Substitutions in a minibinder for a GCN5-like N-acetyltransferase

The target, a GCN5-like N-acetyltransferase from Paenibacillus: MAAANIAARSLVIQRAASEHIALLQELYVEAARWRAARGIRLWDEHAFTDAYMKRFMQEREVFIALAGGDGIGCFAIQWSDTAIWRELDNEESSYLHRLVVSRKYSGMRLGYRLLERAEEYVKSEGKRFFRLDCMAENKGLNQYYTKAGFAFVRTATGEGWSANLYEKKARINTQHYFNLGAS

The starting binder, 69 residues long: SVSRDEYLSSEVFKAIYEAALEGSEALLAALRRAIDALTDVSEEEKERLFRQFGREFRISYTRQQTGLQ

Predicted starting complex, target first:
């Protein structure tokens, strides 16, 4: 198939700013509606108000993927996640949330590119662990993250939810080859 | 049990989630006001709806806050 790899064309992944709030809102609402149409009411589209988005962006490091002015994907990074990770939460870890790819530009390759960019970011911030979670019952997402190189840590449960926790060791921000056989 | 969107408009949903940003008491206060404004619903049924919907909004909001995928 010669389907275009949208991620290889004019793609820019950058820190989101206040001017991108409307684009992020549309991405989150689209994702919520898509899930609801499939019987999954994990994200309520009504919760993505202007006030919510502003606070969300204040509390997190949000990135947006742009293609020719279109918002085609996003993710958010947190530096703690006690609500889900509980006693496993620590200062050496980073947490990915809100990984969204627009249905208009959907494809496993754009999602992997966003994951790679997020991993590069958290490594540059000196974190040892790159972590995320997904619903325990979502076979597709669990397979997706395993294929992306994440290791299962455990299942966490709360009121009305069950999540599988995943982590990947981020490289320390030095790439040294020991020159034991240096020529 | 009944669906929240059979009784509450989209605008009321948004108002409740905005109140939730200030905490669970604000969430429940906004819900109480919306339930009390319903017509043709007995006081006994309003209390049942308040308990059911209050729990559902808190669960949904918690999932929203955690970013659970």
């Amino acid at each position: 198939m010669a389907a275009a790899n949208i991620a290889a064309r004019s793609l820019v992944i950058q820190r989101a700013a206040s001017e991108h709030i409307a684009l992020l809102q549309e991405l989150y609402v689209e994702a919520a509606r898509w899930r609801a149409a499939r019987g999954i009411r994990l994200w309520d589209e009504h919760a993505f108000t202007d006030a919510y988005m502003k606070r969300f962006m204040q509390e997190r490091e949000v990135f947006i993927a742009l293609a020719g002015g279109d918002g085609i994907g996003c993710f958010a990074i947190q530096w703690s996640d006690t609500a889900i990770w509980r006693e496993l939460d620590n200062e050496e870890s980073s947490y990915l949330h809100r990984l969204v790819v627009s249905r208009k530009y959907s494809g496993m390759r754009l999602g992997y590119r966003l994951l790679e960019r997020a991993e590069e970011y958290v490594k540059s911030e000196g974190k040892r662990f790159f972590r995320l979670d997904c619903m325990a019952e979502n076979k597709g997402l669990n397979q997706y993250y395993t294929k992306a190189g994440f290791a299962f840590v455990r299942t966490a449960t709360g009121e009305g939810w069950s999540a599988n926790l995943y982590e990947k060791k981020a490289r320390i921000n030095t790439q040294h080859y020991f020159n034991l056989g240096a020529s | 049990s009944v669906s929240r969107d059979e009784y509450l408009s989209s605008e009321v949903f948004k108002a409740i989630y905005e109140a939730a940003l200030e905490g669970s008491e604000a969430l429940l206060a906004a819900l109480r006001r919306a339930i009390d404004a319903l017509t043709d619903v007995s006081e006994e049924e309003k209390e049942r709806l308040f308990r059911q919907f209050g729990r559902e909004f808190r669960i949904s909001y918690t999932r929203q806050q955690t970013g659970l995928q």

The binder's first helix lies along the target from D44 to R55. Its third helix passes target E159 and leads into a short tail among target L42, I84, C134 and W161. All structures and binding effects here come from prediction, with no laboratory testing. Substitutions always refer to the binder, and each candidate is made from and compared with the working design, the best so far.

Is R4V/Q64P predicted to hold the target as well as the start does? No, far less well. Binder Q64 rests against target A47, F48 and Y52 and hydrogen-bonds to the backbone of target D44. With proline the pose shifts, placing position 64 by target I84, D133, M135 and W161. Position 4 makes no steady contact either way, so helix disruption by proline is the likelier cause.

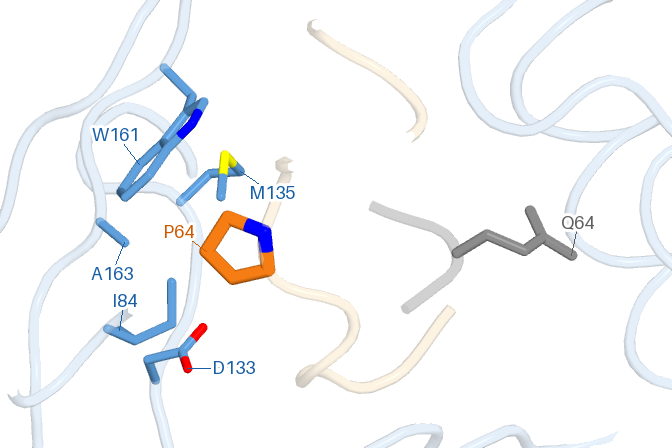
Q64P near target I84, D133, M135 and W161, with the old binder laid onto the new pose (old side chain gray, new orange, target residues blue). The close-ups each come from a single predicted structure, whose polar contacts are dashed; the description keeps to bonds found in a majority of the models.

Is Y17A/Q69Y better, worse or a tie in predicted binding? Much worse. The binder can no longer be placed reliably. Alanine removes the ring that lies against target D44, H46 and A47, while tyrosine replaces a glutamine hydrogen-bonded to target D133 and Y145. Either could be responsible.

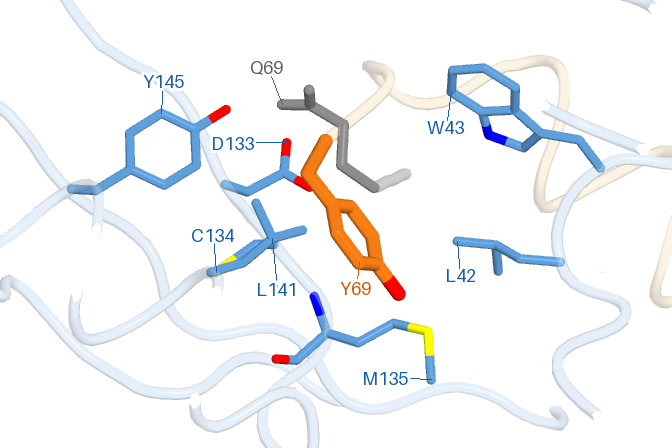
Q69Y, laid onto the earlier pose, near target D133, C134 and Y145.

Is F13W an upgrade for predicted binding? No, it is a downgrade. Both rings touch target H46, but binder E22 loses its salt bridge to target R55. The bulkier tryptophan may nudge the first helix out of place.

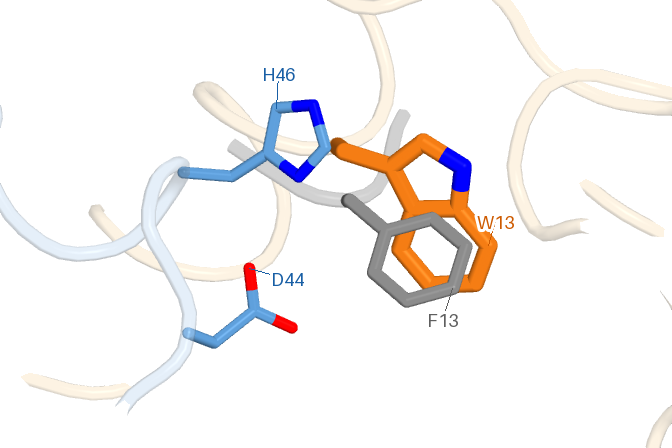
F13W beside target D44 and H46.

Which direction does predicted binding move with L68F? It stays about flat. Phenylalanine keeps leucine's contacts with target L42, I84 and W161 and adds D133 and A163, but binder Q69 loses touch with target C134. Gains and losses may cancel, and leucine stays.

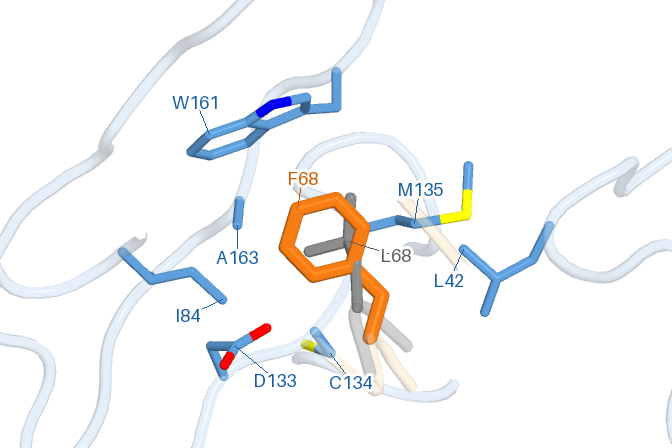
L68F among target L42, I84, D133, W161 and A163.

Is R55Y/I59T expected to grip as well as before? No, far less well, and its placement becomes uncertain. In the working design, binder R55 forms a salt bridge with target E159, and binder I59 leans on the same glutamate. Losing the positive charge, the nonpolar bulk or both may release the third helix.

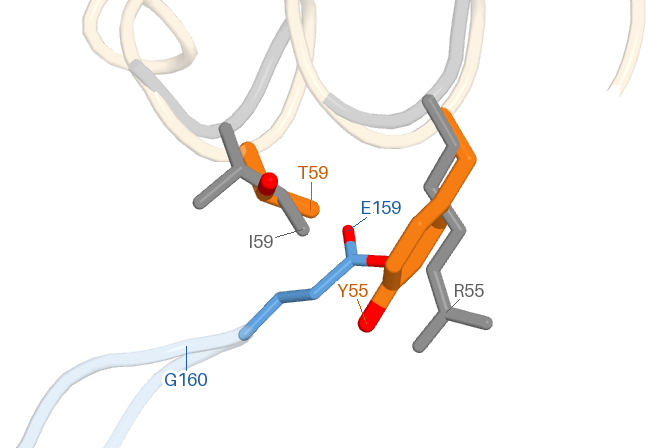
R55Y/I59T, laid onto the earlier pose, near target E159 and G160.

Does the prediction rate E18L/L68I better, worse or tied? Far worse. Beforehand, binder E18 touches target T49, and binder L68 sits among target L42, I84 and W161. The candidate has no dependable pose, so its contacts cannot show which substitution does the harm.

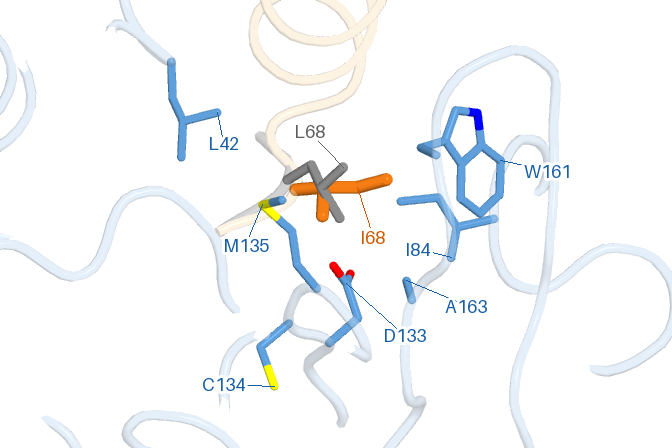
L68I near target L42, I84 and W161.

Does T66L upgrade modelled binding? Yes, it does. Threonine touches target I84; leucine keeps that contact and the backbone hydrogen bond to target H97, and also reaches target W161. A longer, nonpolar side chain probably suits these hydrophobic neighbours. T66L joins the working design.

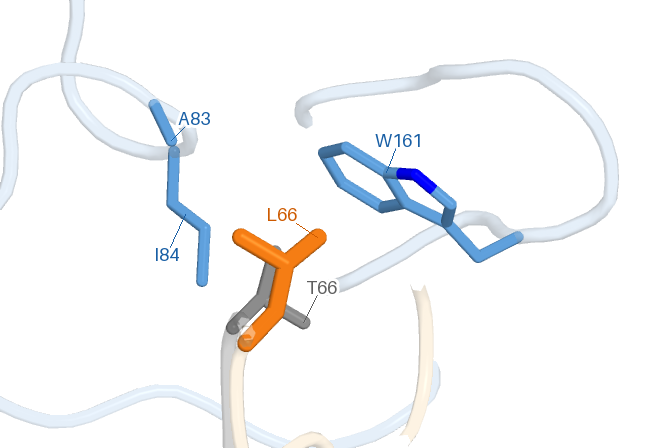
T66L beside target A83, I84 and W161.

Which way does computed binding go with Y7F/E22D? Sharply downward. Position 7 has no steady contact before or after, and binder D22 keeps the salt bridge to target R55. However, the pose shifts, breaking binder S10's hydrogen bond to target H46 and binder I59's contact with target E159. The shorter acid may pull the binder over, though Y7F could also contribute.

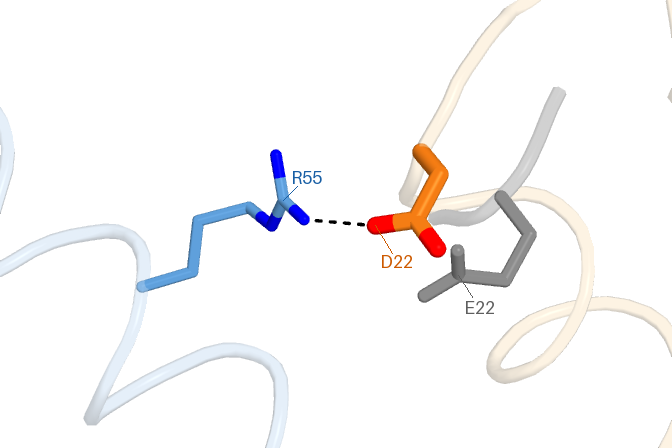
E22D beside target R55.

Is F13M/E18D predicted to hold on as well as the working design? Yes, and even better. Methionine takes over phenylalanine's contact with target H46. Aspartate touches target T49, as glutamate does, and adds a hydrogen bond, perhaps because its shorter reach fits there. Binder R4 also gains a salt bridge to target D44, and binder I59 meets target G160. The credit cannot be divided, and both substitutions carry forward.

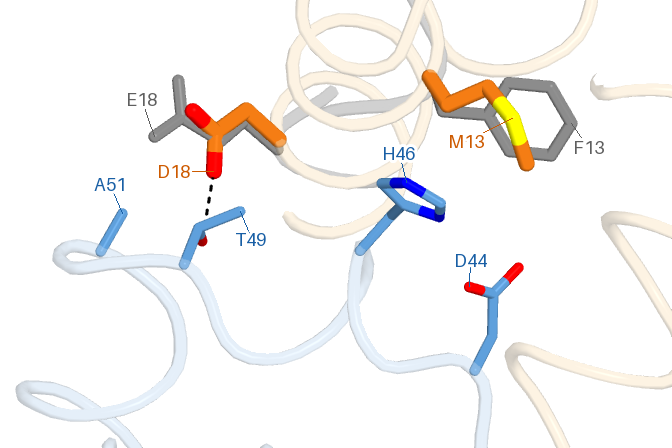
F13M/E18D near target H46 and T49.

Is S10V/Q64Y better, worse or level in modelled binding? Worse. Valine touches target H46 but lacks the hydroxyl for serine's hydrogen bond. Tyrosine still lies against target A47 and F48 but loses glutamine's packing with Y52, and binder Q69 loses a backbone hydrogen bond to target M135. Either substitution may matter.

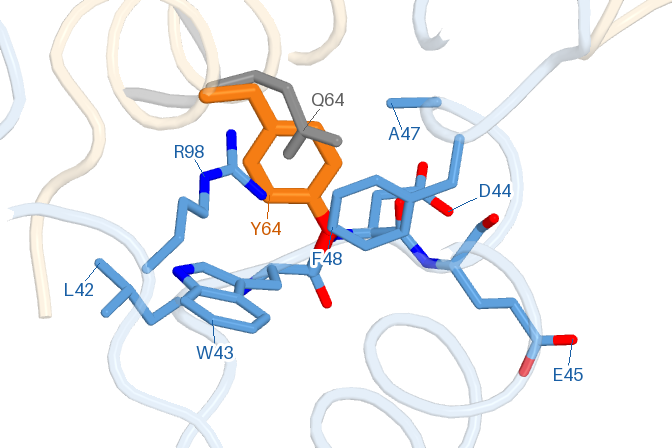
Q64Y near target D44, A47, F48 and R98.

Is Y17Q/R58N a predicted upgrade? No, it is a large downgrade, leaving no trustworthy pose. Binder Y17 offers a broad ring and a hydrogen bond to target D44, while binder R58 pairs with the charge of target E159. The smaller, neutral amides probably cannot fill one or both roles.

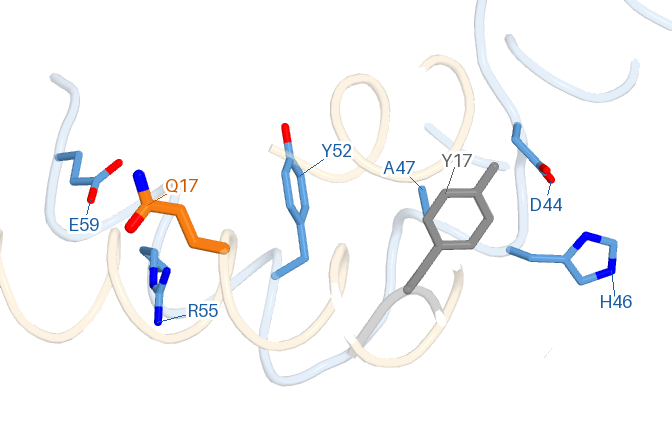
Y17Q, laid onto the earlier pose, with target D44, H46 and A47.

Where does D5S/Q65L take predicted binding? Nowhere much; it stays level. Position 5 has no lasting target contact in either form. Position 65 hydrogen-bonds to target R60 through its backbone, which leucine also supplies, and that likely explains the tolerance. Neither substitution is kept.

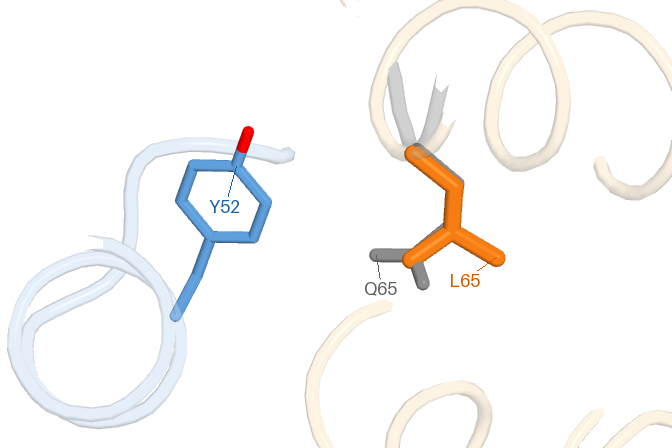
Q65L near target Y52.

Is Q64K/L68F expected to hold the target as firmly as before? No, it holds less well. Lysine keeps glutamine's packing with target A47, F48 and Y52, but the backbone hydrogen bond to Y52 disappears. Position 68 keeps target W161 and loses M135, to which binder Q69 also stops hydrogen-bonding. Since L68F alone ties, suspicion falls on lysine, although that tie comes from an earlier working design.

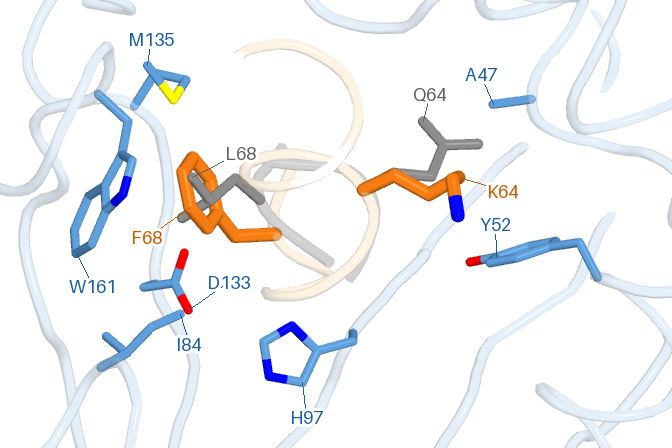
Q64K/L68F with target A47, Y52, M135 and W161.

Does S10N/K14L come out better, worse or even in the prediction? Worse. Asparagine preserves serine's hydrogen bond to target H46 and adds packing. Leucine touches target H46 too, but gives up lysine's contact with T49. That lost reach is a possible cause, though neither substitution is tried alone.

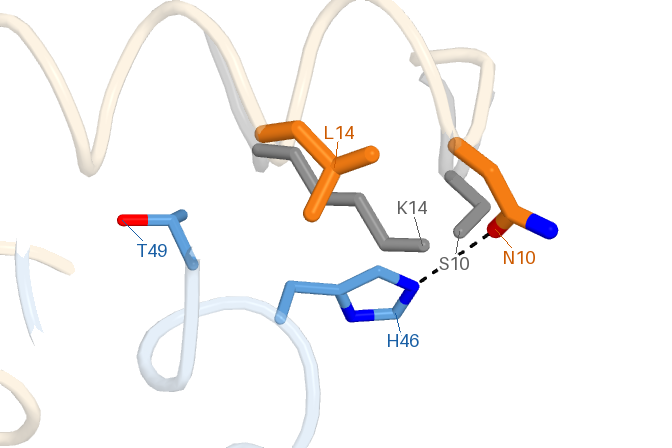
S10N/K14L beside target H46 and T49.

Is Y61W/L68I an upgrade for computed binding? Yes, it is. Binder Y61 has no steady contact, whereas the larger tryptophan reaches target Y52. Isoleucine keeps leucine's contacts with target M135 and W161 and adds L42, C134 and A163. Fuller nonpolar packing may outweigh binder Q65's lost hydrogen bond to target R60. Both substitutions are kept, but L68I fares badly alongside E18L, so its own contribution is unclear.

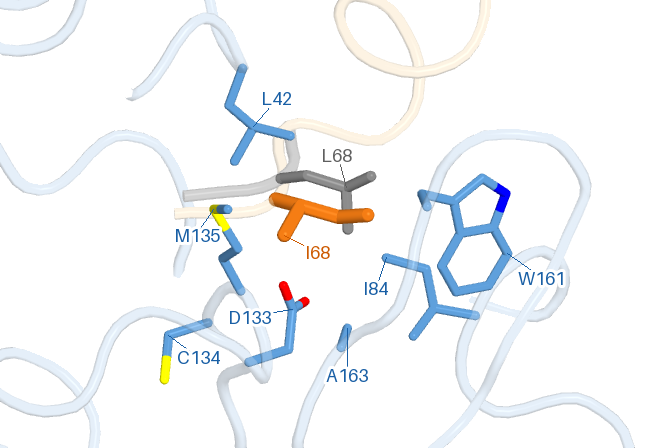
L68I among target L42, C134, M135, W161 and A163.

In which direction does R4P/Y17F move predicted binding? Downward. Proline removes arginine's salt bridge to target D44. Phenylalanine preserves tyrosine's ring contacts but cannot hydrogen-bond to that same aspartate, and binder I68 loses target C134 and A163. A new hydrogen bond from binder S60 to the backbone of target D44 apparently fails to compensate.

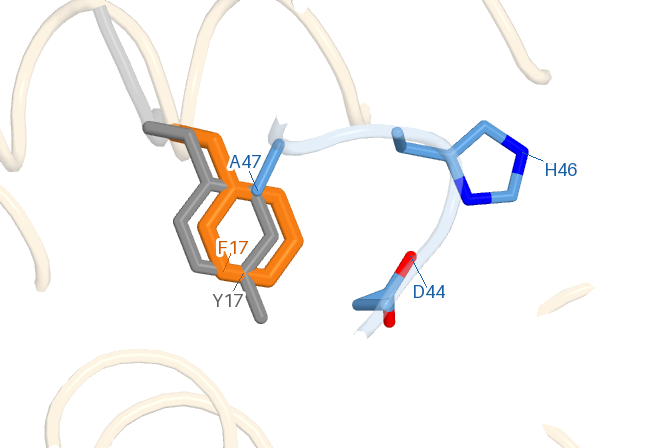
Y17F beside target D44, H46 and A47.

The best design overall carries F13M/E18D/Y61W/T66L/L68I and is predicted to bind far better than the start, with a confidently modelled interface: SVSRDEYLSSEVMKAIYDAALEGSEALLAALRRAIDALTDVSEEEKERLFRQFGREFRISWTRQQLGIQ

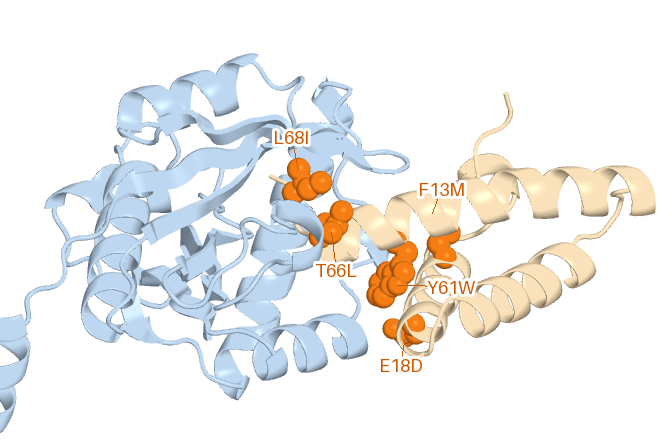
The final complex, with the target pale blue, the binder pale orange and side chains that differ from the start as orange spheres.

The predictions favor nonpolar side chains around target I84 and W161. Leucine at binder position 66 is the clearest case, because it helps on its own. Isoleucine at 68 is favored together with tryptophan at 61, which meets target Y52. Nearby, the best design keeps glutamine at 64 against target A47, F48 and Y52, and at 69 for hydrogen bonds to the target's backbone and Y145.

Along the binder's first helix, the predictions favor packing combined with polar partners: S10, M13 and K14 at target H46, Y17 and loop residue R4 at target D44, D18 at target T49, and L21 and E22 at target R55. They also favor a third-helix arginine facing target E159. They disfavor tryptophan at binder position 13 and, on the weaker evidence of paired substitutions, replacing binder Y17 or Q64 or removing the arginines that meet the target's acidic residues.